The target is a CGNR zinc finger domain-containing protein from Candidatus Dormibacteraeota bacterium.

Target sequence: MADDKAAPGRLALVQDFVNTAEWDEDRDDLATPEGLAAWLAGQGLPGERPDEDDVRRAVRLREAIRMLCVANNGGVLRDGDLDELNRAAESARLRPRFRSGGASELEPEAGGLEGALGRVVAAIHEAMAQGTWSRLKGCRNEACQYAFYDHTRNHAGAWCSMQSCGNREKARRFRSSRRDATPPET

Starting minibinder sequence: NFEALRRRYAVLRFKLRQLRKLKRELEKNNKNGEYDEELEEIEEMIEQVQEEIEEVKEKMAEAAKKQ

Structure prediction before any mutation:
């Protein structure tokens, strides 16, 4: 049952941010100031005290990024979602940083929430330059849209997980994988 | 090692989602209790994965303080 849809490198930050909401599970970790504060603590910013306006701003960016991930999976690309990326980059004051070995990256000058959101957008920018961005997709199920990384060679992955189809075949495979690696008897 | 923890967190979240979806499908098809044993095992696995997620979140918070 190992189905690794985790994004590589810094793109995992973007995936984590989008997936703070699971619409098909009616879960949103960022729905309250307390939830956003917990997320910021996980980004190395303990002690931040976001308010309701901060929540609305963070959620607006997250959902814009989710829709861009859906666009990577054959959905409609909307200029308004790109505008949200540009707005977050501007608020964070992203600046290039040059390092030895020909390396460079964008880093925020802003602290706090603006800086944290800026790091998300910088990771998107890096993934676009590296050619990995188009593989971070939103699930094609409109009630889901969970962000997953498409590891397939032909870029054809469309779903965040193999859907349980409710047949006994999947239940038999589940039982077999728990005992050992022996294939199920269908 | 913060990136490794973030990746592990994502893998655990995907596993949790797969287990929850399987649970719902088996519940829908459990007309005569034919999947009662599988459902009980899935619940135990869900609880275990949730504990692992909380452990990883704690480690990520600790690692973030050192950055």

All structures and binding outcomes described here are computed rather than measured.

## Mutant 1

Binder Arg7, which pairs with target Asp4 and rests against Ala6, changes to Lys; binder Glu25, without a stable contact, changes to Phe. For this variant, predicted affinity declines. No reliable complex emerges, so neither substitution can be singled out.

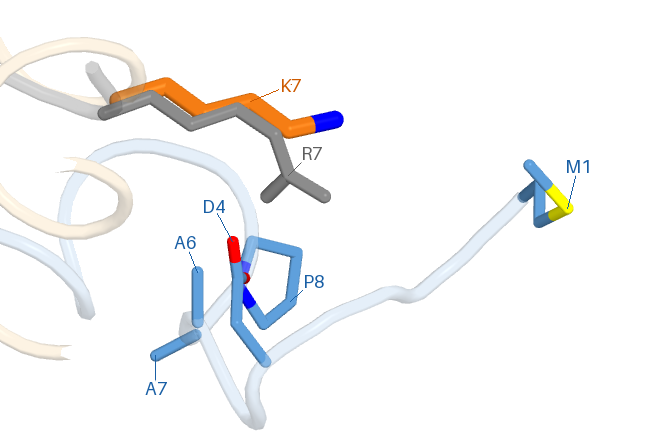
Binder Arg7 (gray) to Lys (orange), with target residues including Asp4 and Ala6 (blue). Each close-up shows one of several predicted models, with close polar atoms joined by dashes; only those that persist from model to model count as bonds in the text.

## Mutant 2

Binder Asn1, with no consistent partner, changes to Ser, and Arg24, salt-bridged to target Glu25, to Asp. With both applied, predicted binding is reduced. The bound geometry is uncertain, but Asp24 may repel the target's glutamate.

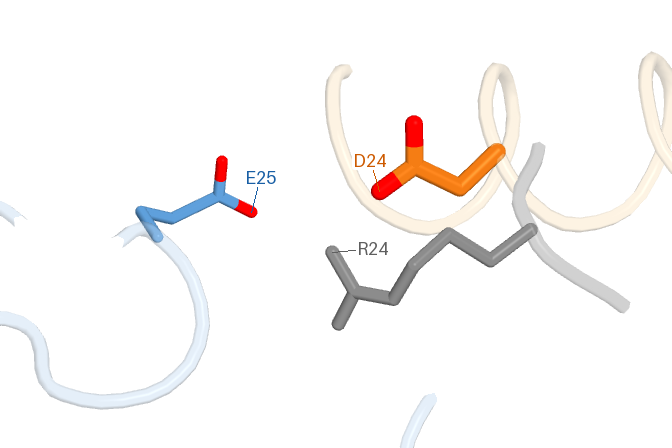
Binder Arg24 to Asp, beside target Glu25.

## Mutant 3

The binder substitutions are Arg17 to Pro and Glu38 to Ser. The arginine engages target Glu22, Asp24 and Tyr146; the glutamate pairs with target Arg175. Carrying both, the binder is predicted to be far weaker than the starting design. It cannot be placed reliably; proline plausibly disrupts the first helix while removing salt bridges.

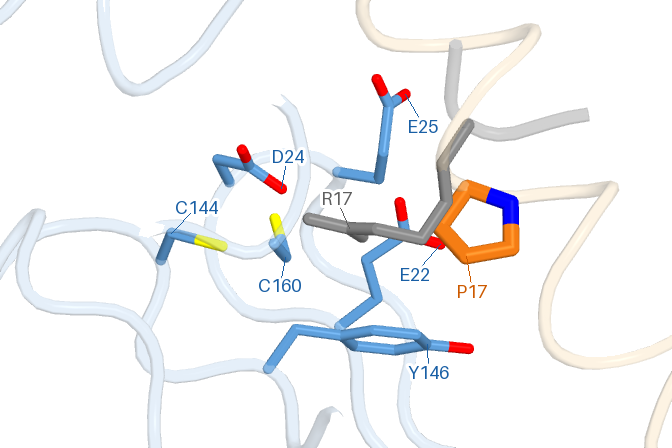
Binder Arg17 to Pro, with target Glu22, Asp24 and Tyr146.

## Mutant 4

Binder Gln18, grazing target Asp3, changes to Tyr, and Met45, lying against target Phe174, to Ser. This variant's computed binding is on par with that of the starting design. Tyr18 finds no stable partner, while Ser45 hydrogen-bonds to target Arg178, perhaps offsetting that arginine's lost pairing with binder Glu41.

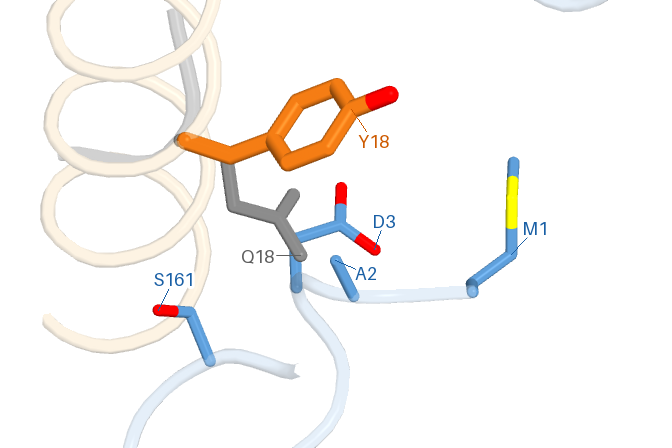
Binder Gln18 to Tyr, near target Asp3 and Ser161.

## Mutant 5

Binder Glu3, skimming target Gly9 and Arg10, changes to Lys, and loop residue Tyr35, against target Ala171, to Trp. With these substitutions, the modelled complex seems more loosely bound. No dependable structure is available to explain why.

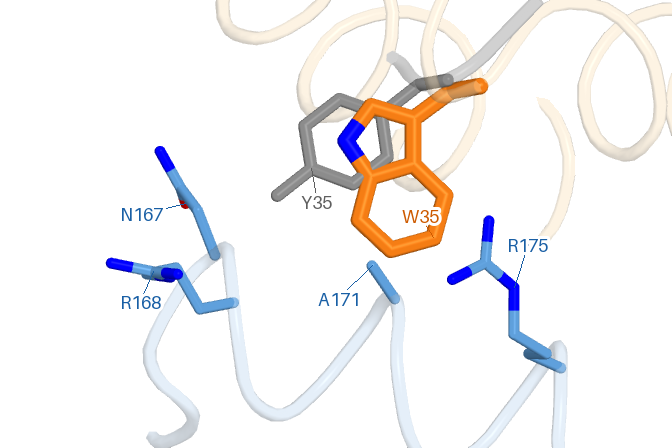
Binder Tyr35 to Trp, near target Arg168 and Ala171.

## Mutant 6

Binder Arg6 changes to Glu and Glu38 to Tyr. Arg6 contacts target Ala12, Leu13, Asp16 and Gln43; Glu38 pairs with target Arg175. If the binder takes on both, its engagement is expected to be preserved, and the starting design is kept. Glu6 still meets target Ala12 and Leu13, and Tyr38 reaches target Phe174. This packing may help offset the like charges of Glu6 and target Asp16.

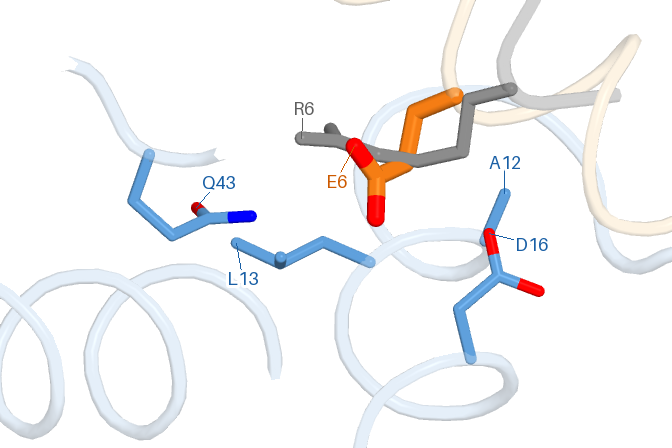
Binder Arg6 to Glu, with target Ala12, Leu13 and Asp16.

## Mutant 7

Ala10, in the binder's first helix, only brushes target Ala6, Gln15 and Asp16; it changes to Ile. For this variant, predicted affinity improves greatly, making it the best design so far. Ile10 settles against target Ala6, Ala12 and Gln15. Its larger, branched hydrophobic side chain probably fills space that alanine leaves empty.

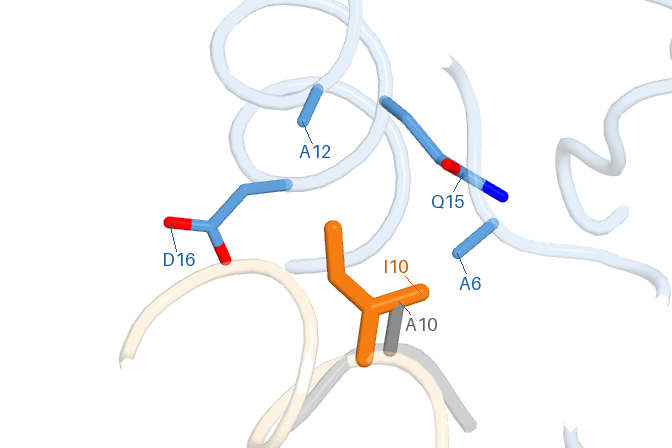
Binder Ala10 to Ile, among target Ala6, Ala12, Gln15 and Asp16.

## Mutant 8

Binder Glu25, now resting on target Asn167, changes to Asp. With this substitution applied, predicted binding is maintained, and the change is not kept. The shorter Asp25 merely grazes target Ala171, suggesting that the former contact contributes little.

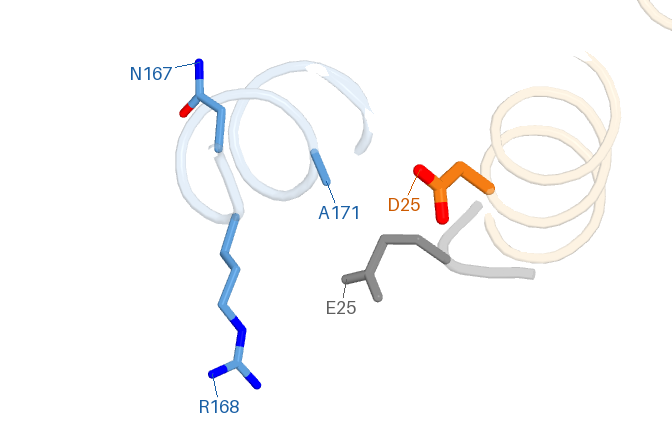
Binder Glu25 to Asp, near target Asn167 and Ala171.

## Mutant 9

Binder Gln18, lightly touching target Ala2 and Ser161, changes to Arg, and Glu25, against target Asn167, to Asp. Carrying both, the binder is predicted to be much like the best design so far, which stays. Arg18 only skims target Asp3 and Ser161, and Asp25 keeps the Asn167 contact, so little appears to change.

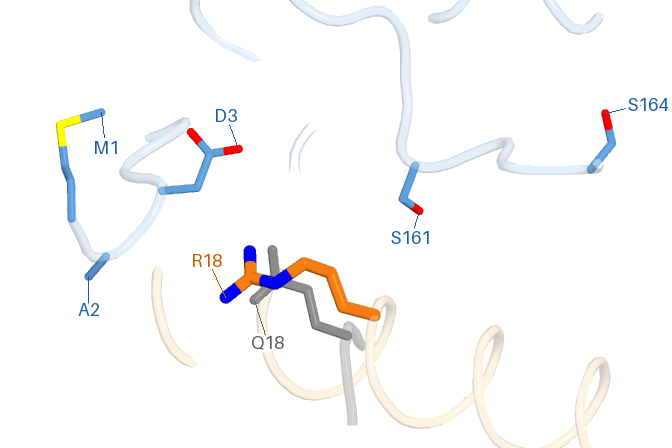
Binder Gln18 to Arg, near target Ala2, Asp3 and Ser161.

## Mutant 10

Binder Arg7, against target Ala6, changes to Lys, and Ala61, without a stable contact in the second helix, to Val. This variant's computed binding is stronger than that of the best design so far, and both substitutions are carried forward. Lys7 lightly touches target Ala6, and Val61 target Ala41 and Gly42. Such faint contacts do not explain the gain.

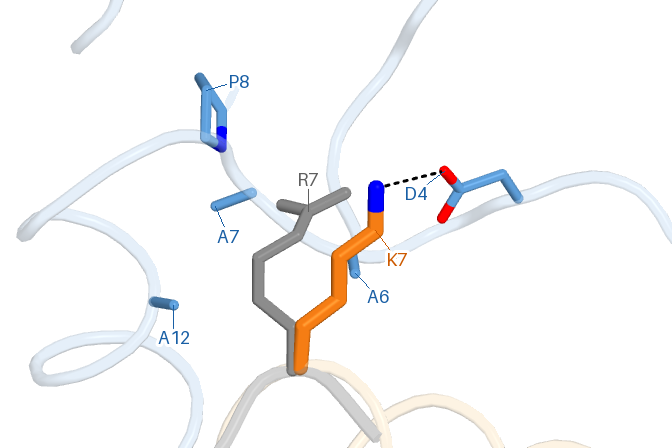
Binder Arg7 to Lys, with target Asp4, Ala6 and Ala12.

## Mutant 11

Binder Arg17, salt-bridged to target Glu22 and Asp24 and lying against Tyr146, changes to Tyr. With this substitution, the modelled complex seems more loosely bound. Tyr17 contacts target Glu22, Asp24, Glu25, Cys144 and Tyr146, but broader packing apparently cannot replace a positive charge at this acidic patch.

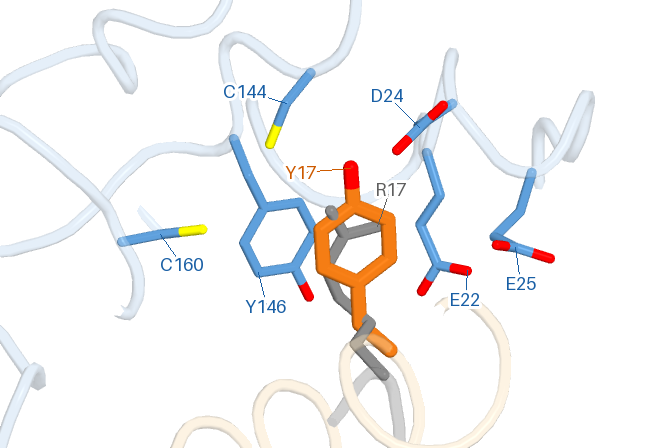
Binder Arg17 to Tyr, with target Glu22, Asp24 and Tyr146.

## Mutant 12

Binder Arg6 changes to Val and Phe14 to Ala. Arg6 engages target Ala12, Leu13, Asp16 and Gln43; Phe14 nestles against target Lys5, Tyr146 and Phe148. If the binder takes on both, its engagement is expected to be severely impaired. No trustworthy complex results. Since position 6 tolerates Glu in mutant 6, losing the aromatic ring is the likelier cause.

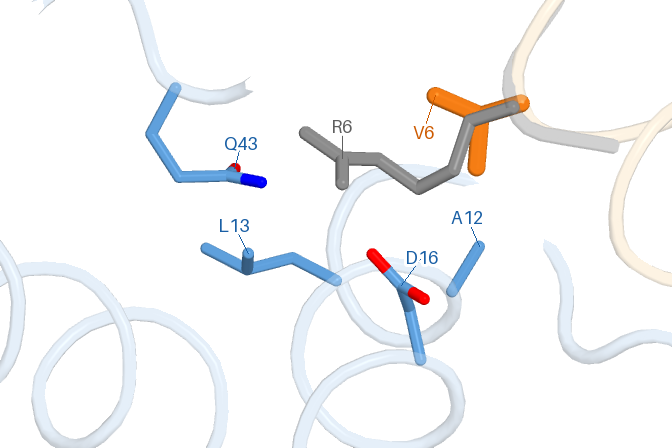
Binder Arg6 to Val, overlaid on the earlier design's pose, with target Ala12, Leu13 and Asp16.

## Mutant 13

Binder Tyr9, brushing target Asp16, Arg27 and Asp29, changes to Lys; Gln18, brushing target Gln163, Ser164 and Lys170, changes to Glu. For this variant, predicted affinity holds steady, and neither is kept. Glu18 remains peripheral. Lys9 pairs with target Asp16, but binder Arg6 and Arg13 lose salt bridges, suggesting an even trade.

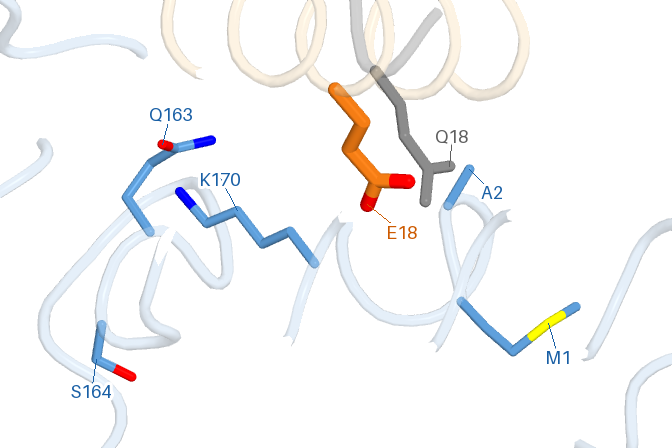
Binder Gln18 to Glu, near target Met1, Ala2 and Ser164.

## Mutant 14

Binder Lys21, paired with target Asp24 and touching Ser164, changes to Tyr; binder Asn29, with no regular partner, changes to Trp. With both applied, predicted binding is reduced. Tyr21 meets target Ser164 and Asn167, and Trp29 meets target Ala171. A salt bridge disappears, but the contacts do not establish the cause.

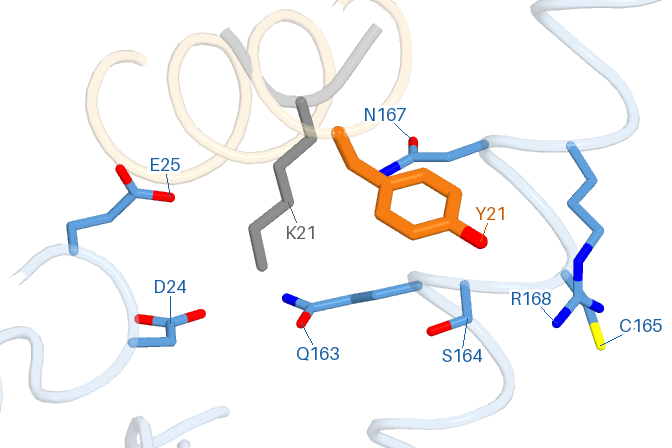
Binder Lys21 to Tyr, with target Asp24, Ser164 and Asn167.

## Mutant 15

Binder Lys21, contacting target Asp24 and Ser164, changes to Phe, and Arg24, paired with target Glu25, to Lys. Carrying both, the binder is predicted to roughly match the best design so far, which stays. Phe21 lies against target Gln163 and Ser164, Lys24 preserves its pairing, and binder Arg20 gains one with target Glu22. The charge at position 21 thus seems replaceable.

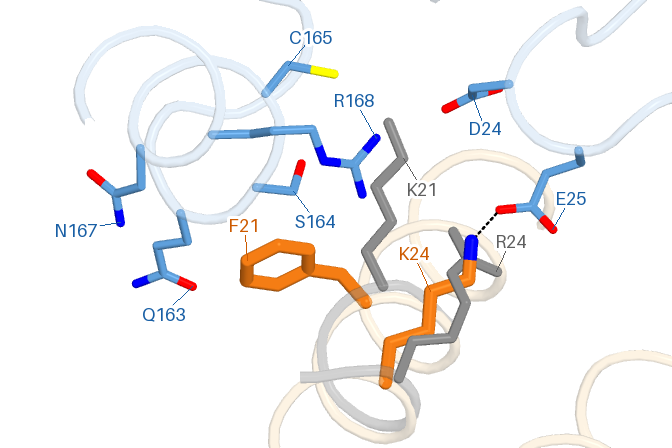
Binder Lys21 to Phe and Arg24 to Lys, with target Asp24, Glu25 and Ser164.

## Mutant 16

Binder Phe2, grazing target Gly42, changes to Leu, and Glu41, now only grazing target Arg178, to Ser. This variant's computed binding is stronger than that of the best design so far, and both substitutions are retained. Leu2 still just reaches target Gly42 and Ser41 has no stable partner, leaving the improvement unexplained.

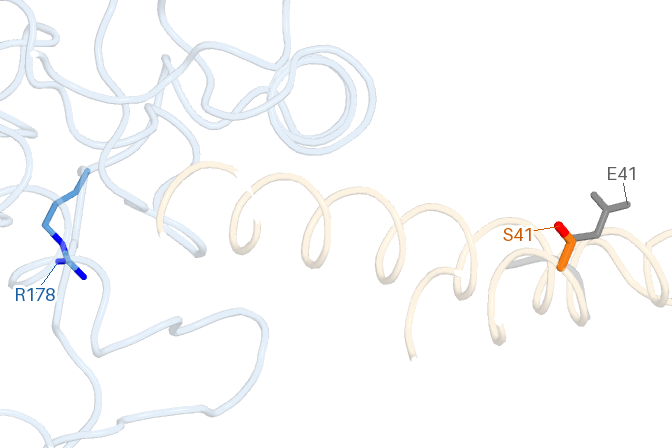
Binder Glu41 to Ser, beside target Arg178.

## Mutant 17

Binder Glu3, against target Gly9, changes to Ala, and Ala64, skimming target Ala41 through Gly44, to Gly. With these substitutions, the modelled complex seems about as tightly bound, and neither is adopted. Ala3 loses its contact, Gly64 brushes only target Gly44, and binder Arg6 no longer salt-bridges target Asp16. The lost interactions appear dispensable.

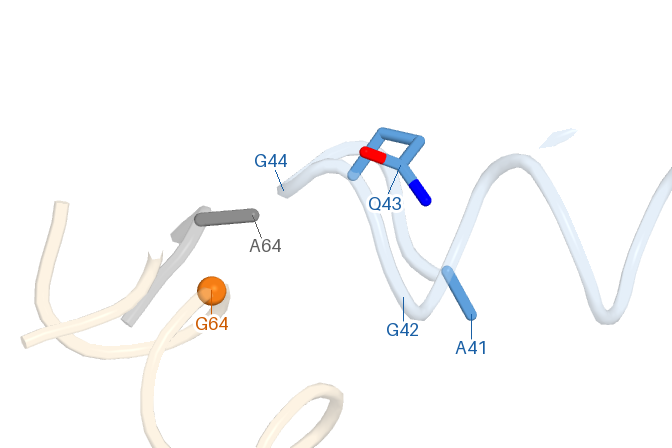
Binder Ala64 to Gly, near target Ala41 through Gly44.

## Mutant 18

Binder Phe14, seated against target Lys5, Tyr146 and Phe148, changes to Asp. If the binder takes on this substitution, its engagement is expected to be greatly impaired. The binder shifts, and Asp14 pairs with target Lys5. A small charged group is probably a poor replacement for a ring on this aromatic surface.

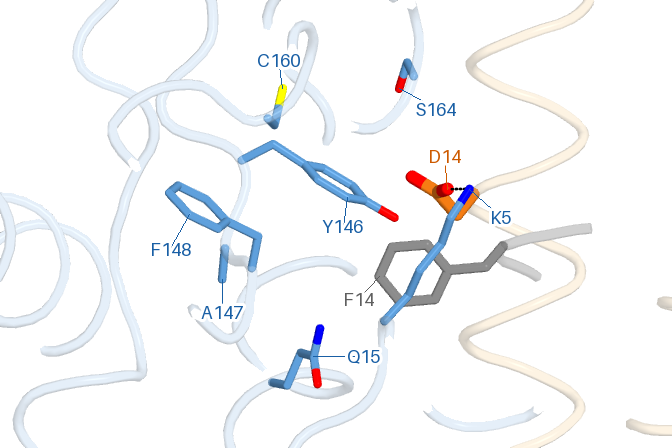
Binder Phe14 to Asp, with target Lys5, Tyr146 and Phe148.

## Final design and target preferences

The overall best is mutant 16, predicted to bind far better than the starting design. It carries Phe2 to Leu, Arg7 to Lys, Ala10 to Ile, Glu41 to Ser and Ala61 to Val.

Final sequence: NLEALRKRYIVLRFKLRQLRKLKRELEKNNKNGEYDEELESIEEMIEQVQEEIEEVKEKMVEAAKKQ

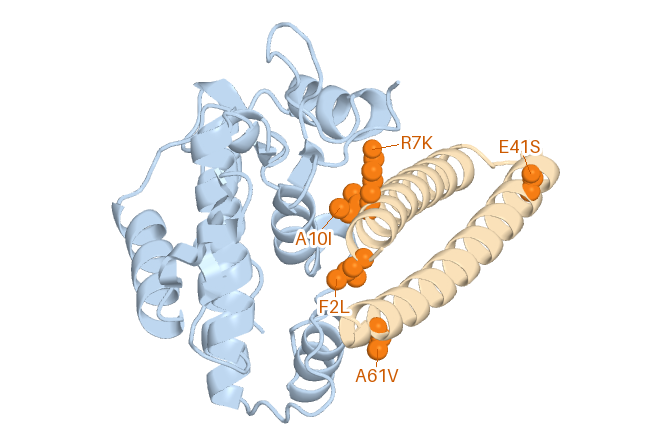
The final complex, with the target pale blue, the binder pale orange and side chains differing from the start as orange spheres.

The predictions favor an interface carried by the binder's first helix. At its center, they favor a branched hydrophobic residue at position 10, against target Ala6, Ala12 and Gln15, and an aromatic ring at position 14, against target Lys5, Tyr146 and Phe148. Positive side chains suit the neighboring acidic patch: Arg at binder position 17 for target Glu22 and Asp24, and probably Arg or Lys at position 24 for target Glu25. Binder Arg6, Arg13 and Lys21 add salt bridges that appear less essential.

The predictions disfavor Asp at binder position 14 and Tyr at 17. Paired substitutions also suggest avoiding Ala at 14, a helix-breaking Pro at 17 and a negative charge at 24.